Designing a minibinder for an actinomycete DUF4440 protein

The surface covered by this binder began at the target's extended N-terminal strand, continued through a short loop onto the face of a helix, and took in neighboring loops and a patch of arginines. The target was a DUF4440 domain-containing protein from Actinomycetes, and the binder was a 71-residue miniprotein. Every structure and binding outcome described here was predicted by computation, not measured.

Target sequence: MTTISARGSGTDGDPQVAGALAAERATLSPACRADADRLRRFLAPDFHEFGASGAEVRYEGTAERVAAYTDPDGEPIRTEHMRGTRLADGLVMVKYTAYIGGRRSHHTSLWRRVGPGHRQMFHHQGTPTGPP

Starting binder sequence: DNWETRGYEVTHDGEDYDVSYYIDREDDAAFIRIRDARGETDYYAVEEDEGGPNLDDEEAERLIRRILRRR

Predicted structure:
Amino acid sequence: MTTISARGSGTDGDPQVAGALAAERATLSPACRADADRLRRFLAPDFHEFGASGAEVRYEGTAERVAAYTDPDGEPIRTEHMRGTRLADGLVMVKYTAYIGGRRSHHTSLWRRVGPGHRQMFHHQGTPTGPP
Amino acid sequence: DNWETRGYEVTHDGEDYDVSYYIDREDDAAFIRIRDARGETDYYAVEEDEGGPNLDDEEAERLIRRILRRR
């Protein structure tokens, strides 16, 4: 059961940070991850990642690979403490903890604004955590 | 930088949420922020086919209900 009450209008926050956080959330969703065309739009041509496994990941073939292994109806990736910091105009750093494949890791993404309402991730770092 | 927000106090399946519909008129973009009782937040883009930055309260409330059911 859902009950909703409006509180009224105001101003709040940093839209560049909010946009990057929404973009990160989208790239973590099964629906996006299972759709290579959709995911590819979130990745910069110069995208690079050092994964939690130690693997290096680049732009070429990544969206397709992720889509091939993603069930669009699968479990959402669980995250904690997602937050963003505007480092410069059009540049946002996103940090969070994620639980992927039963493993806990810390993540950092860098997002570059490339047009109105459009951002692309150009860097991602996964760092495994020790046992809980 | 500021953008217009509309806030909603939401109870869903016995849990309370502080929800905001954020509108960026310059970027023609909008987002839903959902903050739970523990302070954890998520942002969801409001796509053009969902109404983007042009939702009234009733439409925003319907979208908020859909998002919460999907979580």

In the starting model, the binder's first strand paired with the target's N-terminal strand through backbone hydrogen bonds, while binder F31, Y43 and Y44 lay against the target helix. Each variant was made from the working design, meaning the highest-ranked sequence up to that point, and compared with it. Mutations always refer to the binder.

The first variant combined D1E and D27E, both in loops. D1 had no stable partner, whereas D27 formed a salt bridge with target R113, touched P116 and hydrogen-bonded to the G117 backbone. The variant ranked lower than the start. It could not be placed reliably on the target, and neither mutation could be blamed individually.

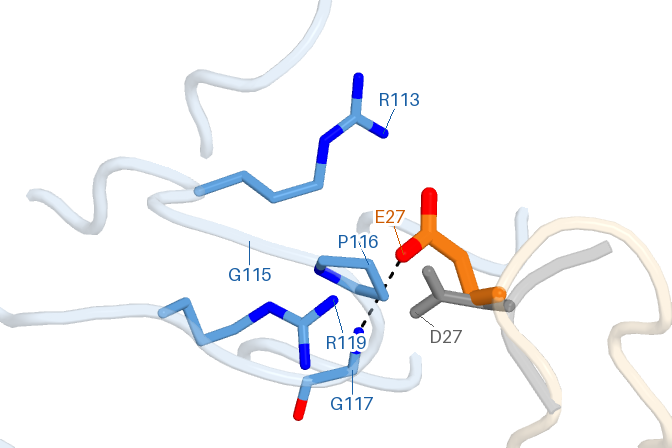
D27E beside target R113, P116, G117 and R119, with the old side chain in gray, the new one in orange and target residues in blue. Throughout, dashed lines are the polar contacts of just the one model drawn; the text counts only contacts that most of the models share.

D27R reversed the charge of that same aspartate next to target R113. This was predicted to impair binding. No dependable binding arrangement emerged, although losing the salt bridge and bringing a positive charge toward target arginines offered a plausible explanation.

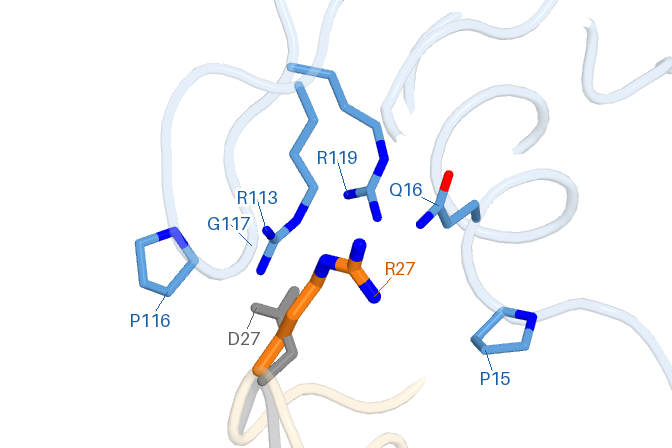
D27R laid onto the earlier design's pose, near target Q16, R113, P116 and R119.

E9D shortened a first-strand residue that paired with the backbone of target S5 and rested against R7. It came out ahead in the prediction and entered the working design. D9 kept those contacts and added a salt bridge to target R7, while binder Y8 gained a backbone hydrogen bond to the same arginine. The shorter side chain probably positioned its carboxylate better.

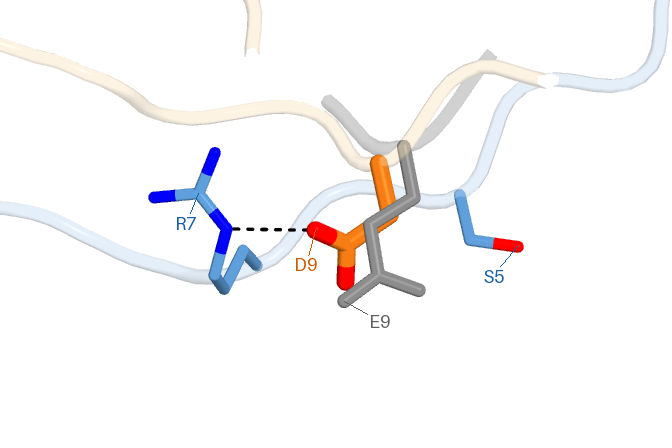
E9D with target S5 and R7.

D27R was then made in this background, where D27 formed salt bridges with target R113 and R119 and also contacted P116 and G117. The variant scored far below the working design. Its placement was again uncertain; presumably the aspartate had been anchoring this loop to the positive patch.

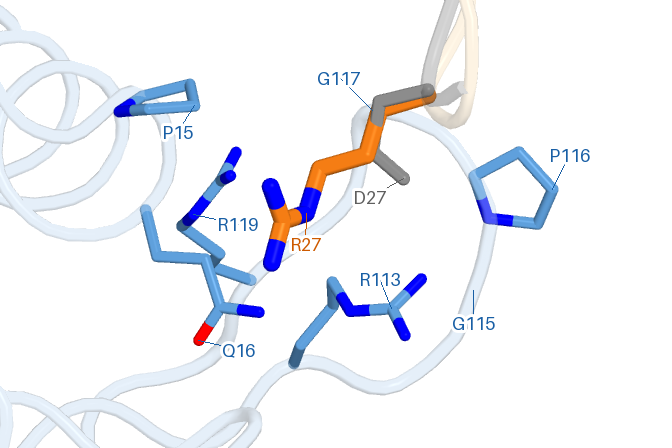
D27R overlaid on the earlier design's pose, with target R113, P116, G117 and R119.

G7N added a side chain to a first-strand glycine whose backbone paired with target R7 and G8. The result was expected to be a weaker binder. N7 preserved the pairing, touched target R7 and hydrogen-bonded to G8, but binder D27 lost its backbone pairing with target G117. Accommodating asparagine may have disturbed the fit elsewhere despite the added local contacts.

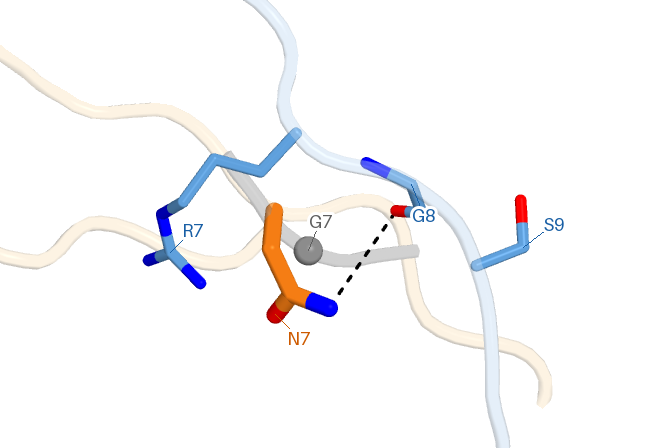
G7N with target R7, G8 and S9.

A29E replaced a third-strand alanine that only grazed target G117. It ranked far higher and was carried forward. E29 lay against target G117 and took over the salt bridge to R119 from binder D27, while binder W3 gained contact with target A18. Glutamate seemed to supply both the reach and the charge suited to the arginine patch.

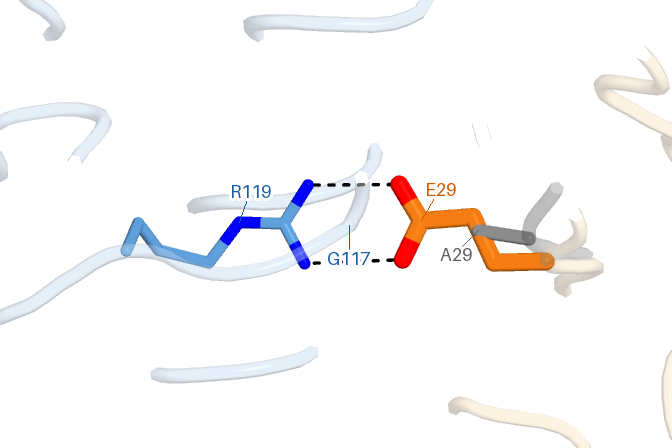
A29E with target G117 and R119.

Y22I changed a second-strand tyrosine that by now made only glancing contact with target D12. The ranking was essentially unchanged, and the working design kept Y22. I22 found no consistent partner, and binder W3 lost a hydrogen bond to the target D12 backbone. The tyrosine apparently contributed little here.

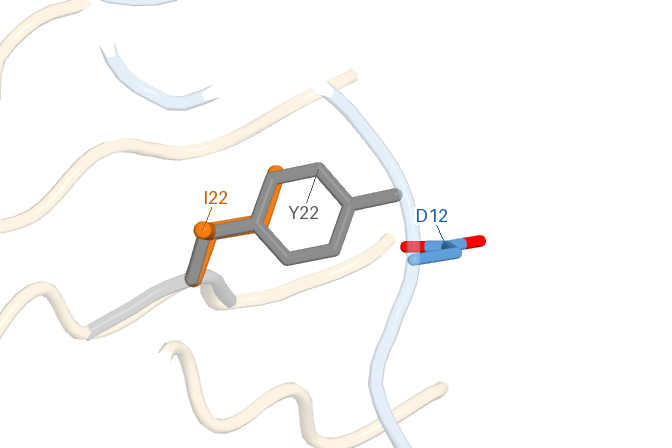
Y22I with target D12.

The next variant paired Y22I with D27R, replacing both the tyrosine near target D12 and the aspartate that contacted target R113 and P116. It scored above the working design, and both mutations were kept. I22 now rested on target P15. R27 formed a salt bridge with target D89 and lay against Q16 and R113, despite the latter's like charge. Binder W3 and T5 also rearranged their hydrogen bonds, reaching the backbones of target G13 and D12, respectively.

Since Y22I alone had been neutral, D27R appeared to help, at least alongside I22. A likely difference from its earlier appearances was binder E29, which now paired with both target R113 and R119 and may have freed position 27 for another partner. The effect of a mutation can reverse when its neighbors change.

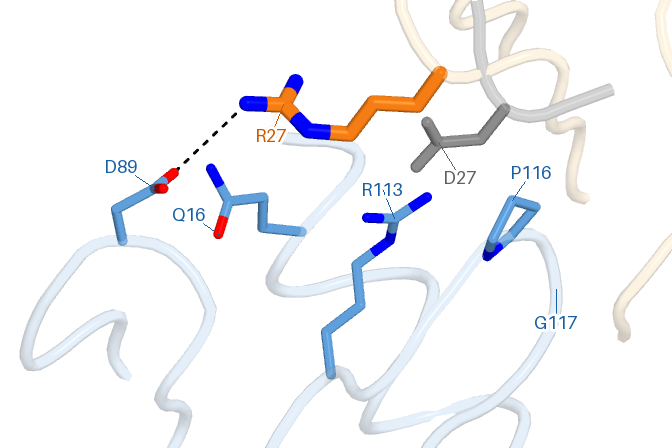
D27R with target Q16, D89, R113, P116 and G117.

R6L and E29L came together. R6, on the first strand, brushed target G8 and S9, while E29 engaged target R113, R119 and G117. The pair came out behind in the prediction. The binder shifted, leaving L29 against target A22 and R25 and L6 still at the margin of the interface. Loss of the salt bridges was a likely cause, though neither mutation was tested alone.

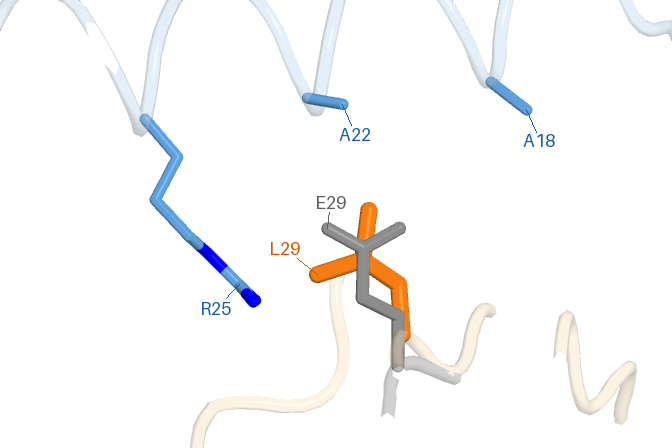
E29L with target A18, A22 and R25, the old binder laid onto the new pose.

W3Y altered a loop tryptophan that spread across target T11, G13, D14 and P15 and hydrogen-bonded to the backbone there. The mutation was predicted to impair binding. Y3 retained only the contact with target P15, suggesting that the smaller ring could not cover this loop as the indole had.

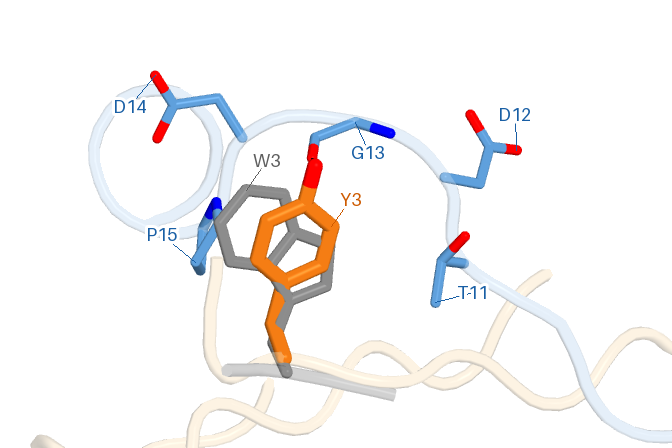
W3Y with target residues T11 through P15.

In the binder's helix, R65M replaced an arginine that lay against target T2 and I4 and hydrogen-bonded to the T2 backbone. It scored about level with the working design and was not adopted. Methionine kept the packing without the hydrogen bond, so the nonpolar part of the arginine was probably what mattered.

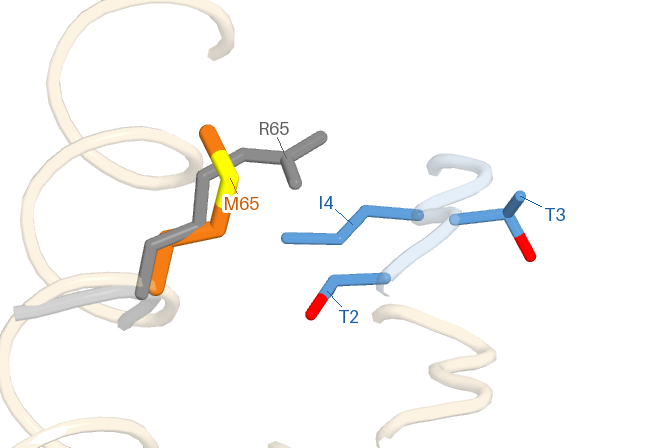
R65M with target T2, T3 and I4.

T11H changed a first-strand residue paired with target T3 through the backbone. Predicted binding stayed about the same, and threonine was retained. H11 made the same pairing, consistent with a contact that depended little on the side chain.

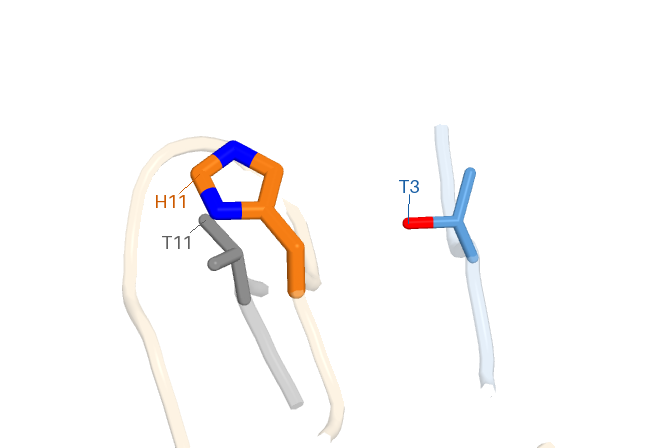
T11H with target T3.

I22V trimmed a carbon from the side chain resting on target P15. This variant ranked lower. V22 had no lasting contact, and binder W3 and T5 lost their hydrogen bonds to target G13 and D12. In this background, isoleucine's extra reach may have helped steady the target loop.

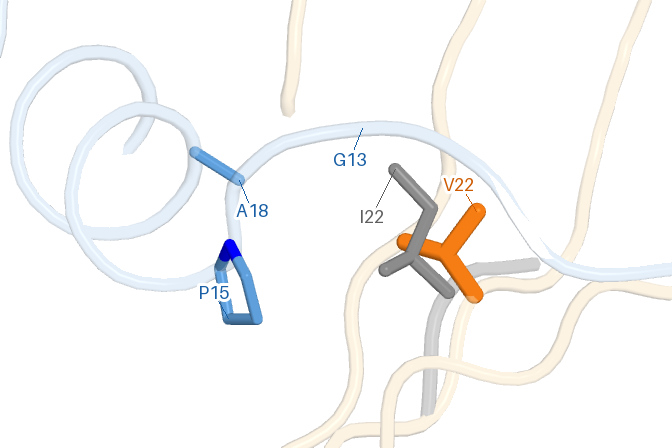
I22V with target G13, P15 and A18.

E29D shortened the acid that engaged target R113, R119 and G117. A weaker binder was expected from the prediction. D29 maintained the salt bridges and the hydrogen bond but no longer nestled against target G117. Length therefore seemed to matter as well as charge, and the shortening favored at position 9 did not transfer here.

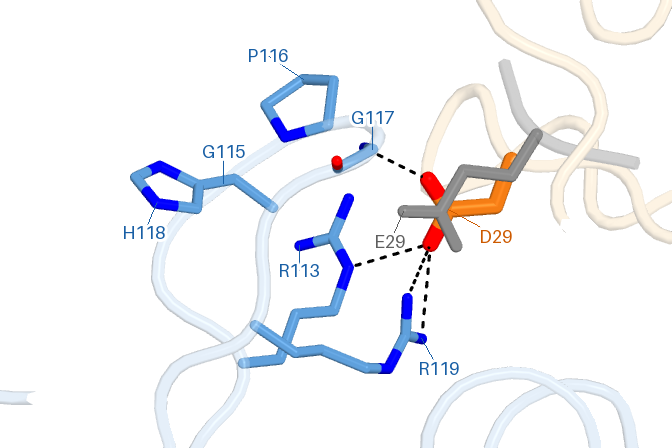
E29D with target R113, G117 and R119.

E4H replaced a first-strand glutamate that scarcely reached target G10. It scored below the working design. H4 was equally peripheral, but binder I22 lost contact with target P15, and binder T5 moved a hydrogen bond from target D12 to G10. The effect may have been indirect, since contacts at position 4 did not explain it.

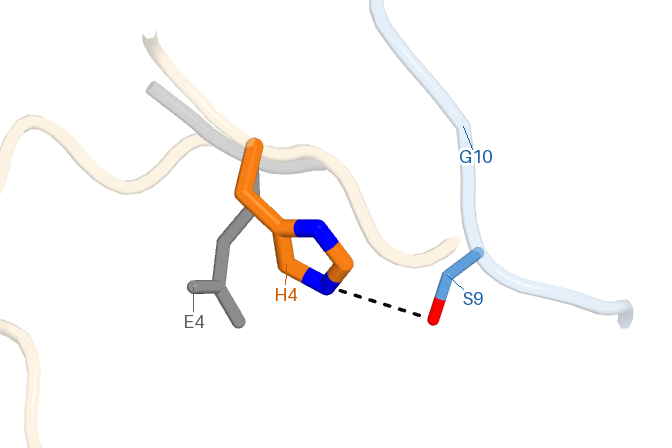
E4H with target S9 and G10.

D24M and T41L changed the second and fourth strands, where D24 leaned on target P15 and T41 skimmed target M82. The combination came out far behind in the prediction. Both new residues made much the same contacts as before, yet binder I22 left target P15, and binder W3 and T5 lost hydrogen bonds to target G13 and D12. That rearrangement may have contributed, but could not be assigned to either mutation.

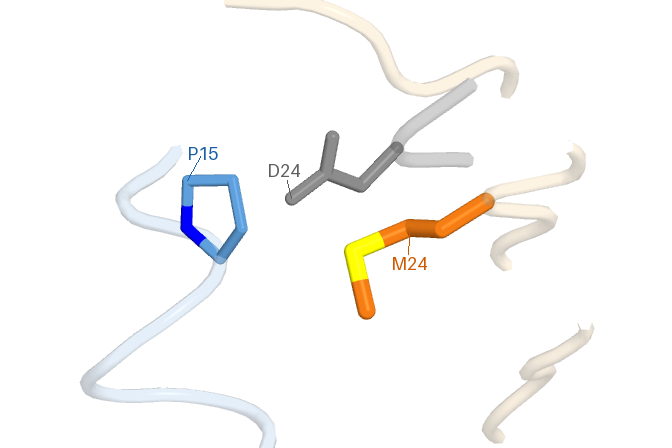
D24M with target P15.

Y8F and Y43F removed the hydroxyls from a first-strand ring lying on target I4 and A6 and a fourth-strand ring lying on target A18, L21 and A22. Together they were predicted to impair binding. Both phenylalanines preserved the existing contacts, which left the result unexplained.

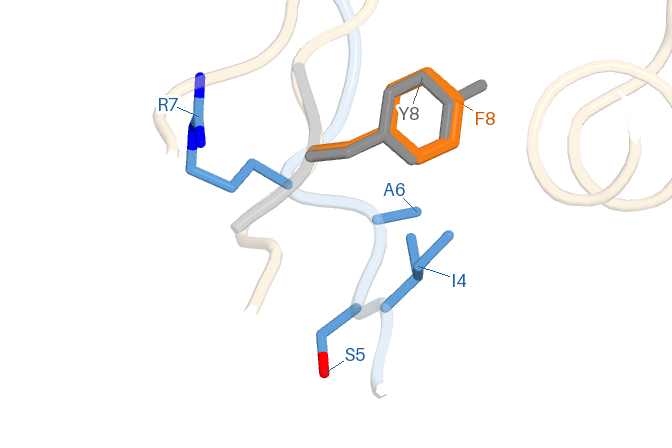
Y8F with target I4, S5, A6 and R7.

D1M changed the binder's N-terminal residue, which lightly touched target R86. It ranked about equally and was not carried forward. M1 had no persistent partner, suggesting that this position added little to the interface.

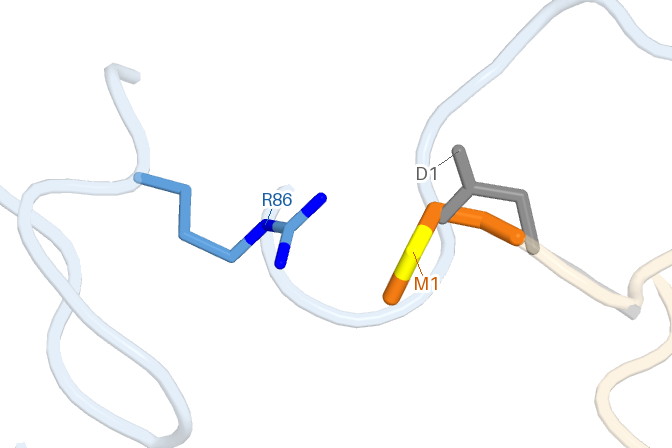
D1M with target R86.

T5Y enlarged a first-strand residue that paired with target G10 and hydrogen-bonded to the D12 backbone. The variant ranked lower. Y5 kept the pairing and lay along target S9, G10 and T11, but the bond to D12 disappeared, as did some contacts of binder W3 and I22. The bulky ring probably disrupted their shared fit around the target loop.

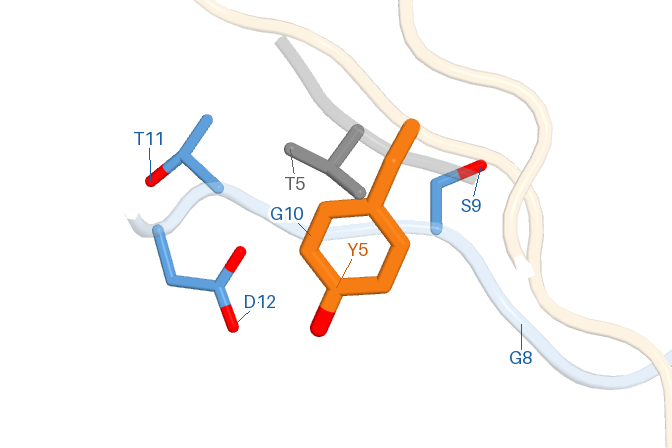
T5Y with target residues G8 through D12.

The best design overall carried E9D, Y22I, D27R and A29E. It ranked far higher than the start, and its interface was predicted with confidence.

Final binder sequence: DNWETRGYDVTHDGEDYDVSYIIDRERDEAFIRIRDARGETDYYAVEEDEGGPNLDDEEAERLIRRILRRR

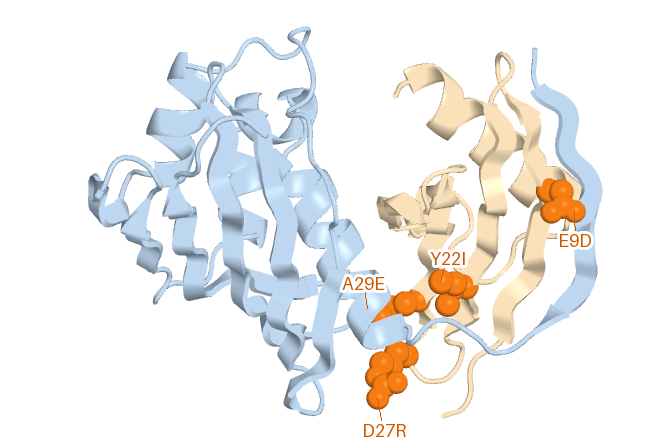
The final complex, with the target in pale blue, the binder in pale orange and side chains that differ from the start as orange spheres.

Taken together, the predictions favored a binder strand paired along the target's N-terminus, with glycine at position 7 and a short acid at 9 facing target R7. Around the target loop leading to P15, they favored tryptophan at 3, threonine at 5 and isoleucine at 22. Binder F31, Y43 and Y44 provided aromatic cover for the target helix, while binder Y8, V10 and I64 gathered around target I4. At the arginine patch, the preference was for glutamate at 29, with arginine at 27 favored only in a design that also had E29 and I22.

Binder positions 1, 11 and 65 tolerated the single substitutions tried. The predictions argued against smaller side chains at 3, 22 and 29, bulkier ones at 5 and 7, histidine at 4, and the pairs D24M with T41L and Y8F with Y43F. They also consistently disfavored variants that left target R113 and R119 without an acidic partner.